The starting design is an antibody Fv that sits against a mostly helical surface of the flagellar transcriptional activator FlhD from Pseudomonadota. Every structure and every effect on binding described here is computed, not measured.

Target sequence: MTGQGDIFDAIAEFNRAYLVLAQRILRIDYEQGKRQLGISDAIAASIDALTLDQIDELAAGGELVCEFRAENAPGRA

Starting design: VH: QVQLQESGPGLVKPSQTLSLTCSFSGFSLLGYLLPLGWIRQPSGKGLEWLAYITGRDNAYYNPSLKSRLTISKDTSKNQVSLKITSVTAADTAVYFCARLAKRYFKYWGQGTLVTVSS VL: DIQMTQSTSSLSASVGDRVTITCRASQRISKRLAWYQQKPGKAVKLLIYYASKLQSGVPSRFSGSGSGTDYTLTISSLQQEDFATYFCQQYYSLPLTFGQGTKLEIK

A model of the two together, with the target as the first chain:
Amino acid sequence: MTGQGDIFDAIAEFNRAYLVLAQRILRIDYEQGKRQLGISDAIAASIDALTLDQIDELAAGGELVCEFRAENAPGRA
Amino acid sequence: QVQLQESGPGLVKPSQTLSLTCSFSGFSLLGYLLPLGWIRQPSGKGLEWLAYITGRDNAYYNPSLKSRLTISKDTSKNQVSLKITSVTAADTAVYFCARLAKRYFKYWGQGTLVTVSS
Amino acid sequence: DIQMTQSTSSLSASVGDRVTITCRASQRISKRLAWYQQKPGKAVKLLIYYASKLQSGVPSRFSGSGSGTDYTLTISSLQQEDFATYFCQQYYSLPLTFGQGTKLEIK
């Protein structure tokens, strides 16, 4: 990667893969999927309802859509 | 699809604070996770990016106006707000909100005119 | 800051013409360039992103090209509804910056 634009493309690629996986996990076993993903009921329901077009829009937001769980979070920056 | 609507005061006196609100509709997750920003256009002139705010509430500002700008988000109301302090006649413009994808502006509102005049 | 220059502020053409609008960046922007159409009384419309990718719903007569610092928007067969002002915008780095615009007038 050689510039800021490359980082945004890489983030979008990761986010898309994450959202597709998250949706698949929830559709296999919703309650276990929530635990594996570390997400609330509200977020899980929203992810489960996403269309492919909506996944693409969320993916392009410029920030990772996931984060480390609280017990593993790095210190403040 | 995605609908954006700006709301503003129309007329503001010099030295006052200009407050703008962008209301958005559509899927709730998209509404609060996607970045939204502000662009302005003085009459007969070009476009100037002002600020955007992300789903994680990280705010980014045009450095030429940074000390005067505050962008914030109220996800419970599907709204993003922009404040510009200490306005002058140079702040007279049409103000647009727009939704970003990878820092380009994918969907734009219709714009709202704000005039700074005594 | 990356300055975006549209050297032509106004351009006249006839329906059916091929029109090319140019945009130059003050440094390389790795195709992180978007094109917008603005008509009076209407919302600004995204036409092109990543220099050459056509936004959904945009007619195929619009195309974009370029790399490095030099970018173009082309309308292959100008229509009555294409008469508007066209802006380029770089999104390679902050601050986000626009060209000053090219007004396309129909003869």
């Amino acid at each position: 990667m050689t510039g800021q634009g490359d980082i945004f493309d890489a983030i979008a690629e990761f986010n898309r893969a994450y959202l597709v996986l998250a949706q698949r996990i929830l559709r296999i076993d919703y309650e276990q999927g929530k635990r594996q993903l570390g997400i609330s009921d509200a977020i899980a329901a929203s992810i489960d309802a996403l269309t492919l077009d909506q996944i693409d829009e969320l993916a392009a937001g410029g920030e990772l859509v996931c984060e480390f769980r609280a017990e593993n979070a790095p210190g403040r920056a | 699809q995605v609908q954006l609507q700006e709301s503003g005061p129309g007329l503001v006196k010099p030295s006052q604070t200009l407050s703008l609100t962008c209301s958005f509709s559509g899927f709730s997750l998209l509404g609060y996770l996607l970045p939204l920003g502000w662009i302005r256009q003085p009459s007969g002139k070009g476009l100037e990016w002002l600020a955007y705010i992300t789903g994680r509430d990280n705010a980014y500002y045009n450095p030429s106006l940074k000390s005067r700008l505050t962008i914030s988000k109220d996800t419970s109301k599907n709204q993003v707000s922009l404040k510009i302090t200490s306005v002058t006649a140079a702040d007279t413009a049409v103000y647009f909100c727009a939704r970003l994808a990878k820092r380009y502006f994918k969907y734009w509102g219709q714009g709202t005119l704000v005039t700074v005049s005594s | 800051d990356i300055q975006m220059t549209q050297s032509t502020s106004s351009l006249s053409a006839s329906v059916g013409d091929r029109v090319t609008i140019t945009c130059r960046a003050s440094q390389r922007i790795s195709k992180r360039l978007a094109w917008y159409q603005q008509k009076p009384g209407k919302a600004v419309k995204l036409l092109i992103y990543y220099a050459s990718k056509l936004q959904s719903g945009v007619p195929s007569r619009f195309s974009g090209s370029g790399s490095g610092t030099d970018y173009t928007l082309t309308i292959s067969s100008l229509q009555q509804e294409d008469f508007a002002t066209y802006f380029c915008q770089q999104y390679y780095s902050l601050p986000l910056t626009f060209g000053q615009g090219t007004k396309l007038e129909i003869k």

Numbering runs sequentially along each chain. Binder residues are marked heavy or light, and all others are the target's. In CDR-H1, heavy L29, L30, L33 and L34 gather around target L58. In CDR-H2, heavy T54, R56 and N58 hydrogen-bond to target E63, and the arginine also pairs with E67. From CDR-H3, heavy K102 and K106 form salt bridges with target D9 and E57 respectively, while heavy R103 reaches target Q4 and F8. Light R32 pairs with target D6 and D9. Each mutant is compared with the parent, the best design so far.

Heavy G55->N leaves predicted binding about the same. The glycine only grazes target E63, and so does the asparagine. A few contacts appear elsewhere, including heavy Y32 against target L58, but they bring no clear benefit, and the starting design remains the parent.

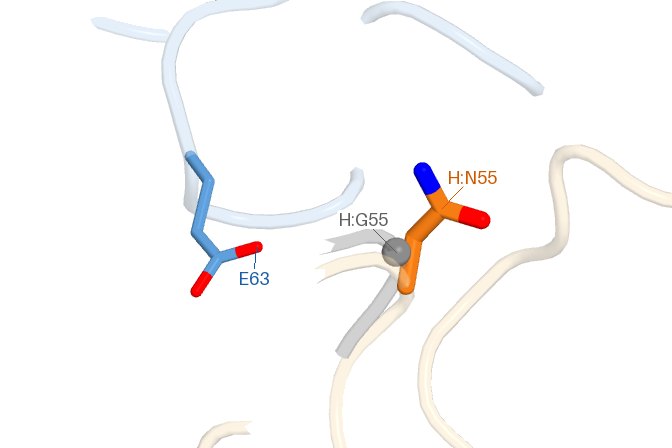
Heavy G55->N beside target E63, with the old side chain in gray, the new one in orange and the target in blue. Only one of the repeated predictions is pictured each time, with dashes for its possible hydrogen bonds; the description keeps to bonds found in a majority of the models.

Heavy K102->N is predicted to bind more weakly. Asparagine keeps the main-chain hydrogen bond to target A60, but gives up the lysine's salt bridge to D9 and its packing against A60. A short, neutral side chain probably lacks both the reach and the charge for this spot, so the lysine stays.

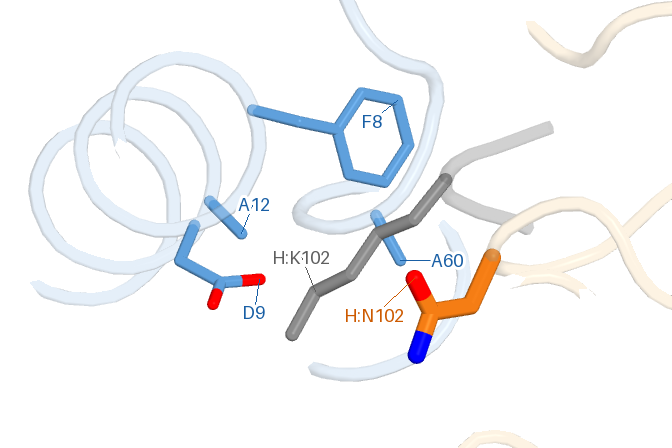
Heavy K102->N with target F8, D9, A12 and A60.

Light Y92->L makes no appreciable difference to predicted binding. The tyrosine brushes target G3, Q4 and G5, and the leucine is similarly loose against Q4 and G5. The aromatic ring seems to contribute little here. The parent is unchanged.

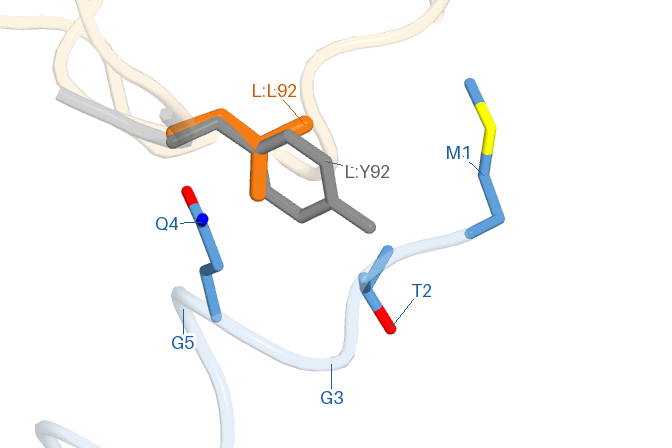
Light Y92->L alongside target residues M1 through G5.

With heavy R56->N/K102->Y, predicted binding is much weaker. In the parent, heavy R56 engages target E63, E67 and the backbone of L64 and C66, while heavy K102 holds target D9 and A60. The mutant cannot be placed reliably on the target, so its contacts are unknown. Removing positive charges that face acidic residues is a plausible cause, but the two mutations cannot be judged separately here. Neither is kept.

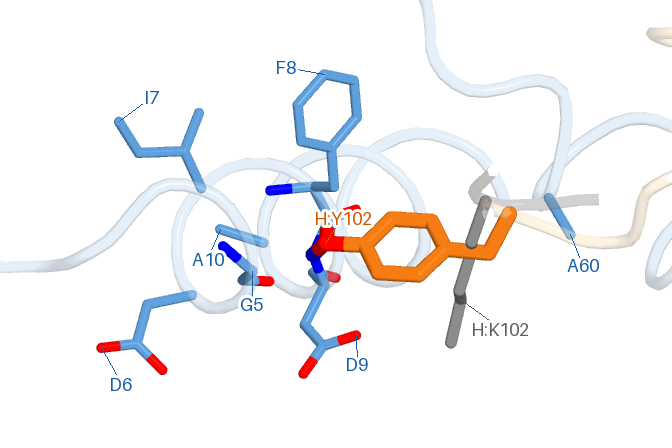
Heavy K102->Y, one mutation of the pair, with target G5 through A10 and A60.

Light R32->W is predicted to destabilize the complex. The arginine lies against target G5 and D6, hydrogen-bonds to the G5 backbone and forms salt bridges with D6 and D9. Tryptophan manages only a glancing contact with D6. This acidic patch appears to suit a flexible cation better than a large neutral ring, and the mutation is dropped.

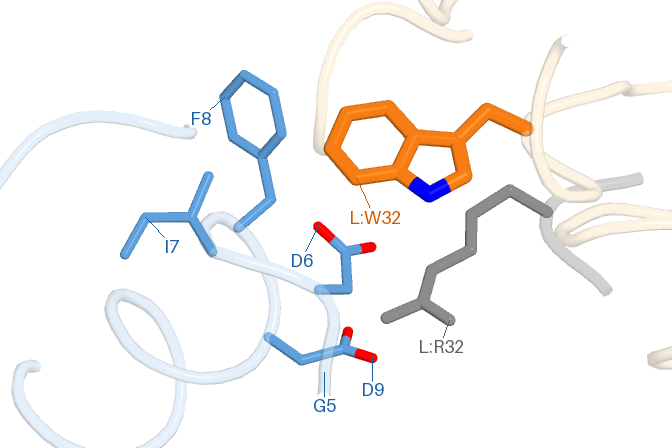
Light R32->W near target G5, D6, I7, F8 and D9.

The double mutant heavy R103->M/light Y92->H is predicted to bind more tightly. Methionine trades the arginine's hydrogen bond to target Q4 for packing against that residue, and it stays on F8, whose ring is a natural partner for a nonpolar side chain. Light H92 makes a main-chain hydrogen bond to target G5 that the tyrosine lacks. Elsewhere, heavy K102 settles against target D9, and heavy R56 loses its bond to the target C66 backbone. Either mutation or both could account for the gain, and this mutant becomes the parent.

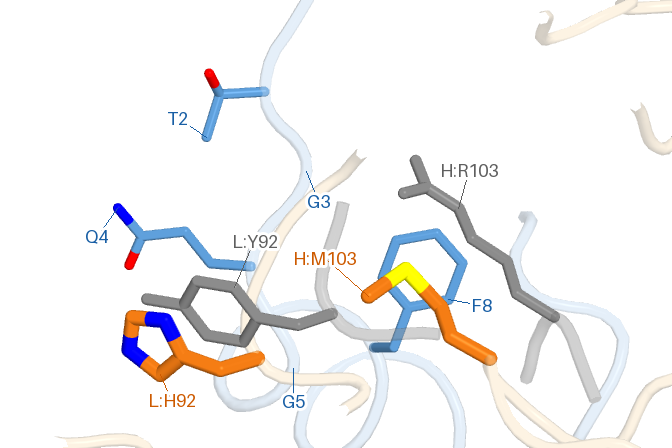
Heavy R103->M/light Y92->H with target T2, G3, Q4, G5 and F8.

Heavy Y52->K/K102->D is predicted to destabilize the complex severely. No dependable bound arrangement emerges for it. In the parent, heavy Y52 only skims target F8, whereas heavy K102 rests on target F8, D9 and A60. An aspartate in place of that lysine would probably repel D9, though the newly introduced lysine may also do harm. The pair is discarded.

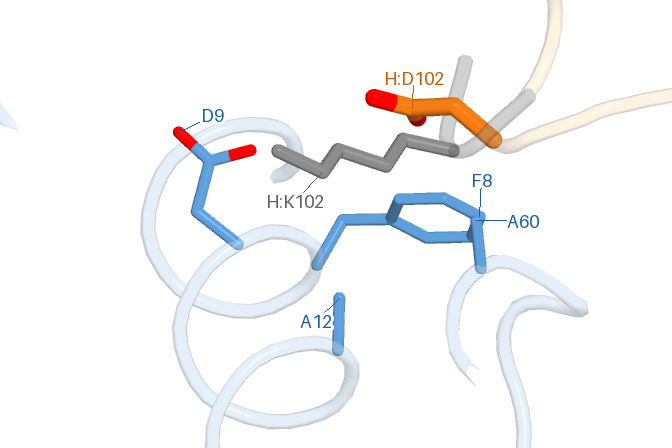
Heavy K102->D, one mutation of the pair, with target F8, D9, A12 and A60.

Predicted binding is stronger with light H92->Q. Glutamine keeps the main-chain hydrogen bond to target G5 and adds another to Q4. Light R32 recovers the bond to the target G5 backbone seen in the starting design, and heavy F27 comes to rest on target E57. Since the glutamine bonds through its backbone, its side chain may help indirectly, by shaping how CDR-L3 meets the target's N-terminal segment. This mutant is the new parent, carrying heavy M103 and light Q92.

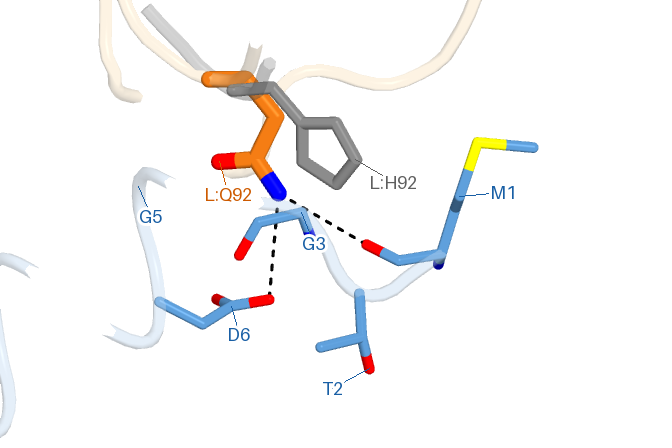
Light H92->Q with target M1, T2, G3, G5 and D6.

Heavy L34->Q/light Y91->N is predicted to bind far more weakly. Heavy Q34 stays against target E57 and hydrogen-bonds to its backbone, but loses the leucine's contact with L58. Light N91, like the tyrosine, has only marginal contact with the target. Heavy K102 also loses its salt bridge to target D9 and its contact with F8. The new hydrogen bond apparently does not repay these losses, although the blame cannot be assigned to either mutation alone. The parent stands.

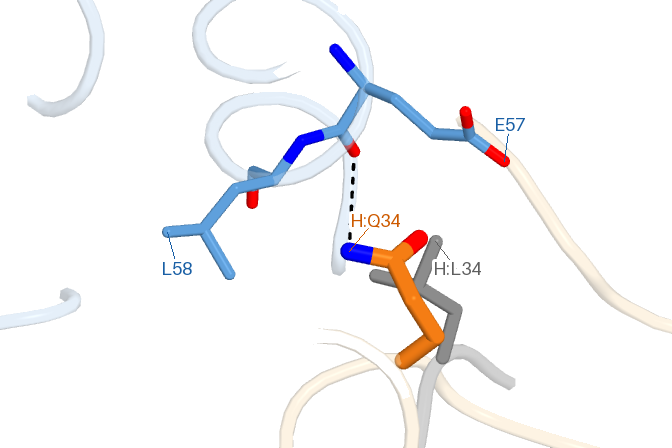
Heavy L34->Q, one mutation of the pair, beside target E57 and L58.

The reversion heavy M103->R weakens predicted binding. Arginine restores the hydrogen bond to target Q4 and still lies on F8, but the packing against Q4 goes. This isolates the position: with light Q92 present, methionine is preferred, perhaps because a snug fit is worth more here than a hydrogen bond that requires stripping water from a charged group. Methionine is retained.

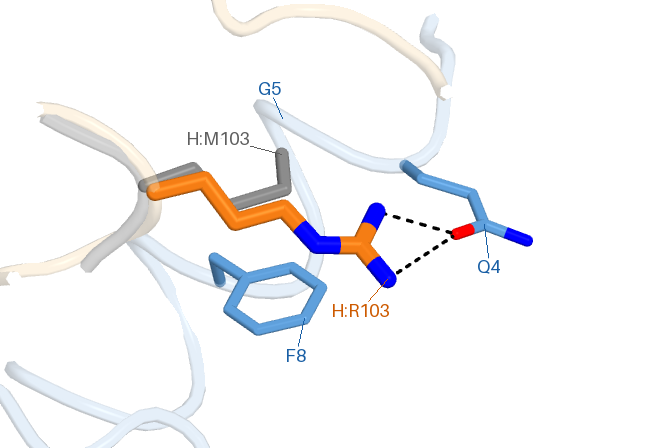
Heavy M103->R with target Q4, G5 and F8.

For light Q92->S, predicted binding is much weaker. Serine makes the same main-chain hydrogen bonds to target Q4 and G5, so the local contacts do not explain the drop. Elsewhere, light R32 loses its bond to the target G5 backbone and heavy F27 leaves target E57. That would fit an indirect role for the glutamine, which stays.

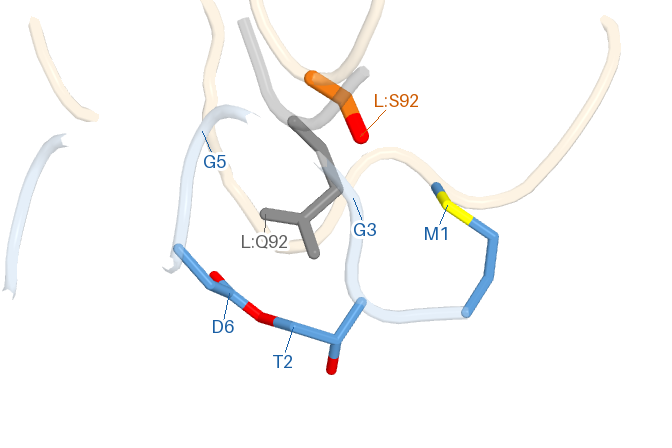
Light Q92->S with target M1, T2, G3, G5 and D6.

Heavy K102->Y on its own is predicted to destabilize the complex greatly. Tyrosine preserves the main-chain bond to target A60 and the contacts with F8, D9 and A60, and even reaches A12. It cannot form the salt bridge to D9, however, and heavy F27 and K106 no longer press against target E57. Added bulk seems a poor substitute for the charge, and the mutant is set aside.

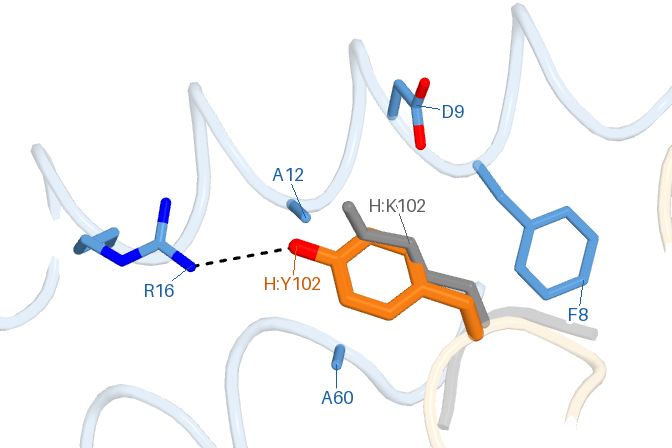
Heavy K102->Y with target F8, D9, A12, R16 and A60.

Heavy F27->N gives weaker predicted binding. The phenylalanine leans on target E57, while asparagine finds no lasting contact. Packing is also lost between heavy L34 and target L58, and between heavy K106 and target E57, which suggests that the ring helps seat the surrounding loops. The parent keeps its phenylalanine.

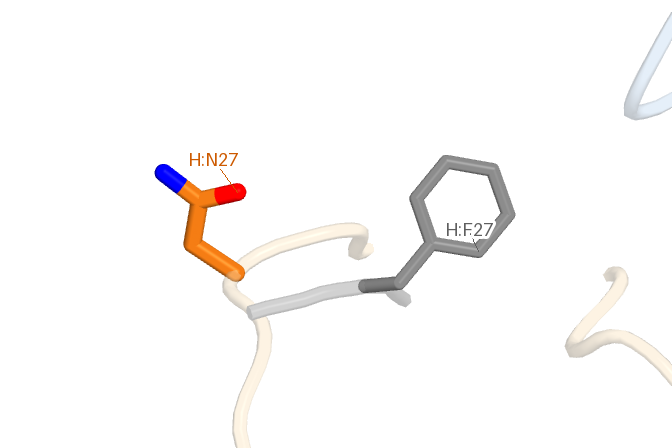
Heavy F27->N, with the parent laid onto the mutant's pose and no target residue near enough to draw.

Heavy M103->Y is predicted to bind much more weakly. Tyrosine still meets target F8 but, like arginine, lacks the methionine's packing against Q4. Its neighbor, heavy K102, comes away from target F8, and heavy F27 and K106 lose their packing against target E57. A rigid ring may fit this spot less well than a flexible chain and so disturb the rest of CDR-H3. Methionine remains in place.

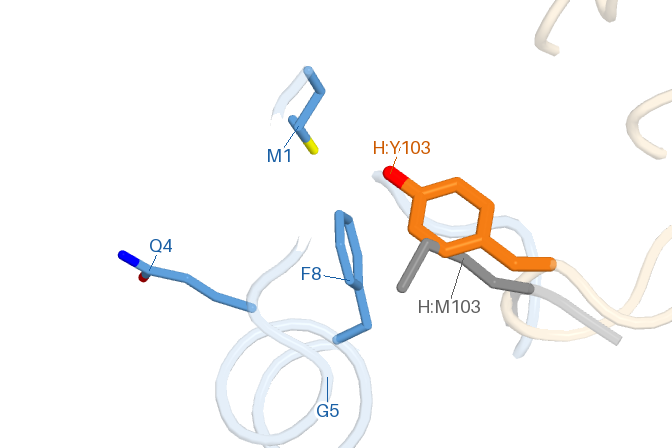
Heavy M103->Y with target M1, Q4, G5 and F8.

With heavy L34->K/K102->Y, predicted binding is far weaker. The modelling yields no trustworthy placement from which to read new contacts. The tyrosine is already very costly alone. Putting a charge where heavy L34 meets the nonpolar target L58 may add to the cost, but this mutant cannot establish that. Neither mutation is carried forward.

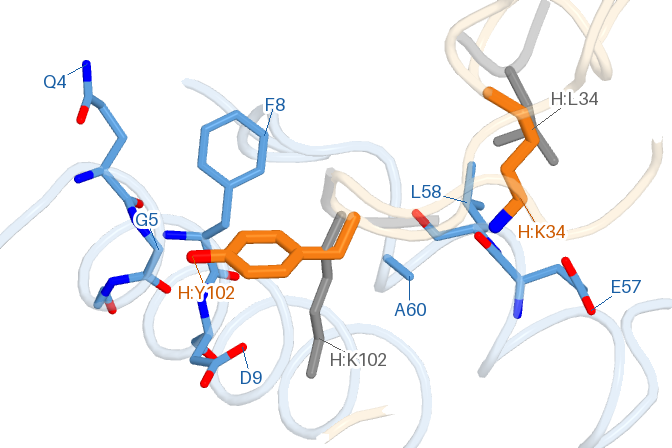
Heavy L34->K/K102->Y laid onto the parent's pose, with target Q4, G5, D6, F8, D9, E57, L58 and A60.

Light Y91->G is predicted to destabilize the complex. Tyrosine and glycine both merely graze target G5, and heavy K102 even gains a contact with target A12, so the contacts do not account for the result. The ring may support the binder's own loops, which glycine would leave more mobile. The tyrosine is kept.

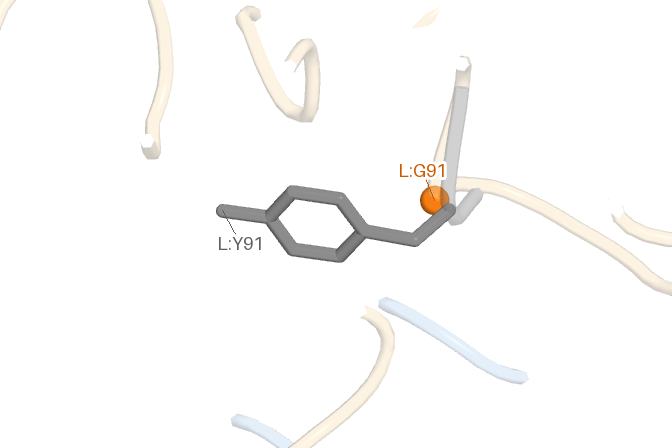
Light Y91->G, with no target residue near enough to draw.

The best design overall differs from the start by heavy R103->M/light Y92->Q. It is predicted to bind far more tightly than the starting design, although confidence in its modelled interface is only moderate.

Final design: VH: QVQLQESGPGLVKPSQTLSLTCSFSGFSLLGYLLPLGWIRQPSGKGLEWLAYITGRDNAYYNPSLKSRLTISKDTSKNQVSLKITSVTAADTAVYFCARLAKMYFKYWGQGTLVTVSS VL: DIQMTQSTSSLSASVGDRVTITCRASQRISKRLAWYQQKPGKAVKLLIYYASKLQSGVPSRFSGSGSGTDYTLTISSLQQEDFATYFCQQYQSLPLTFGQGTKLEIK

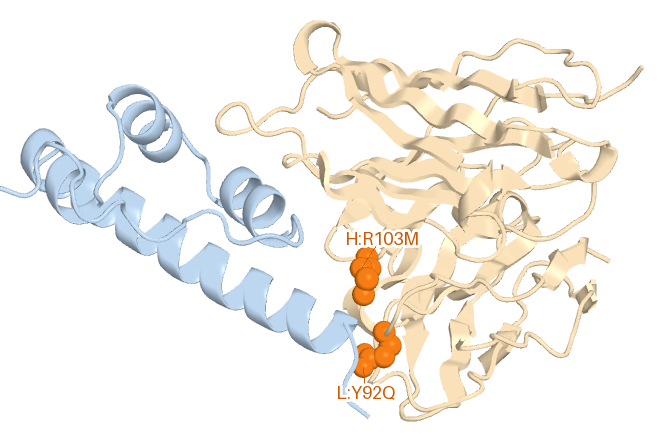
The whole final complex, with the target in pale blue, the binder in pale orange, and heavy M103 and light Q92 as orange spheres.

Against this face of FlhD, the predictions favor long, positively charged side chains opposite the acidic residues: heavy K102 for target D9, and light R32 for D6 and D9. Beside them, they favor a flexible, nonpolar methionine at heavy 103 to cover target Q4 and F8. At light 92, whose backbone bonds to target Q4 and G5, glutamine does better than histidine and far better than serine. Around target E57 and L58, the model places the ring of heavy F27 and the leucines at heavy 29, 30 and 34, with heavy R99 and K106 pairing with E57, while heavy T54, R56 and N58 hold target E63. Of those last two groups, only heavy F27 is tested alone.

The predictions argue against trading the cations at target D6 and D9 for neutral residues, placing tyrosine at heavy 102 or 103, and stripping the ring from heavy F27 or light Y91. An acid at heavy 102 and a polar or charged residue at heavy 34 also look unfavorable, though that evidence comes only from double mutants.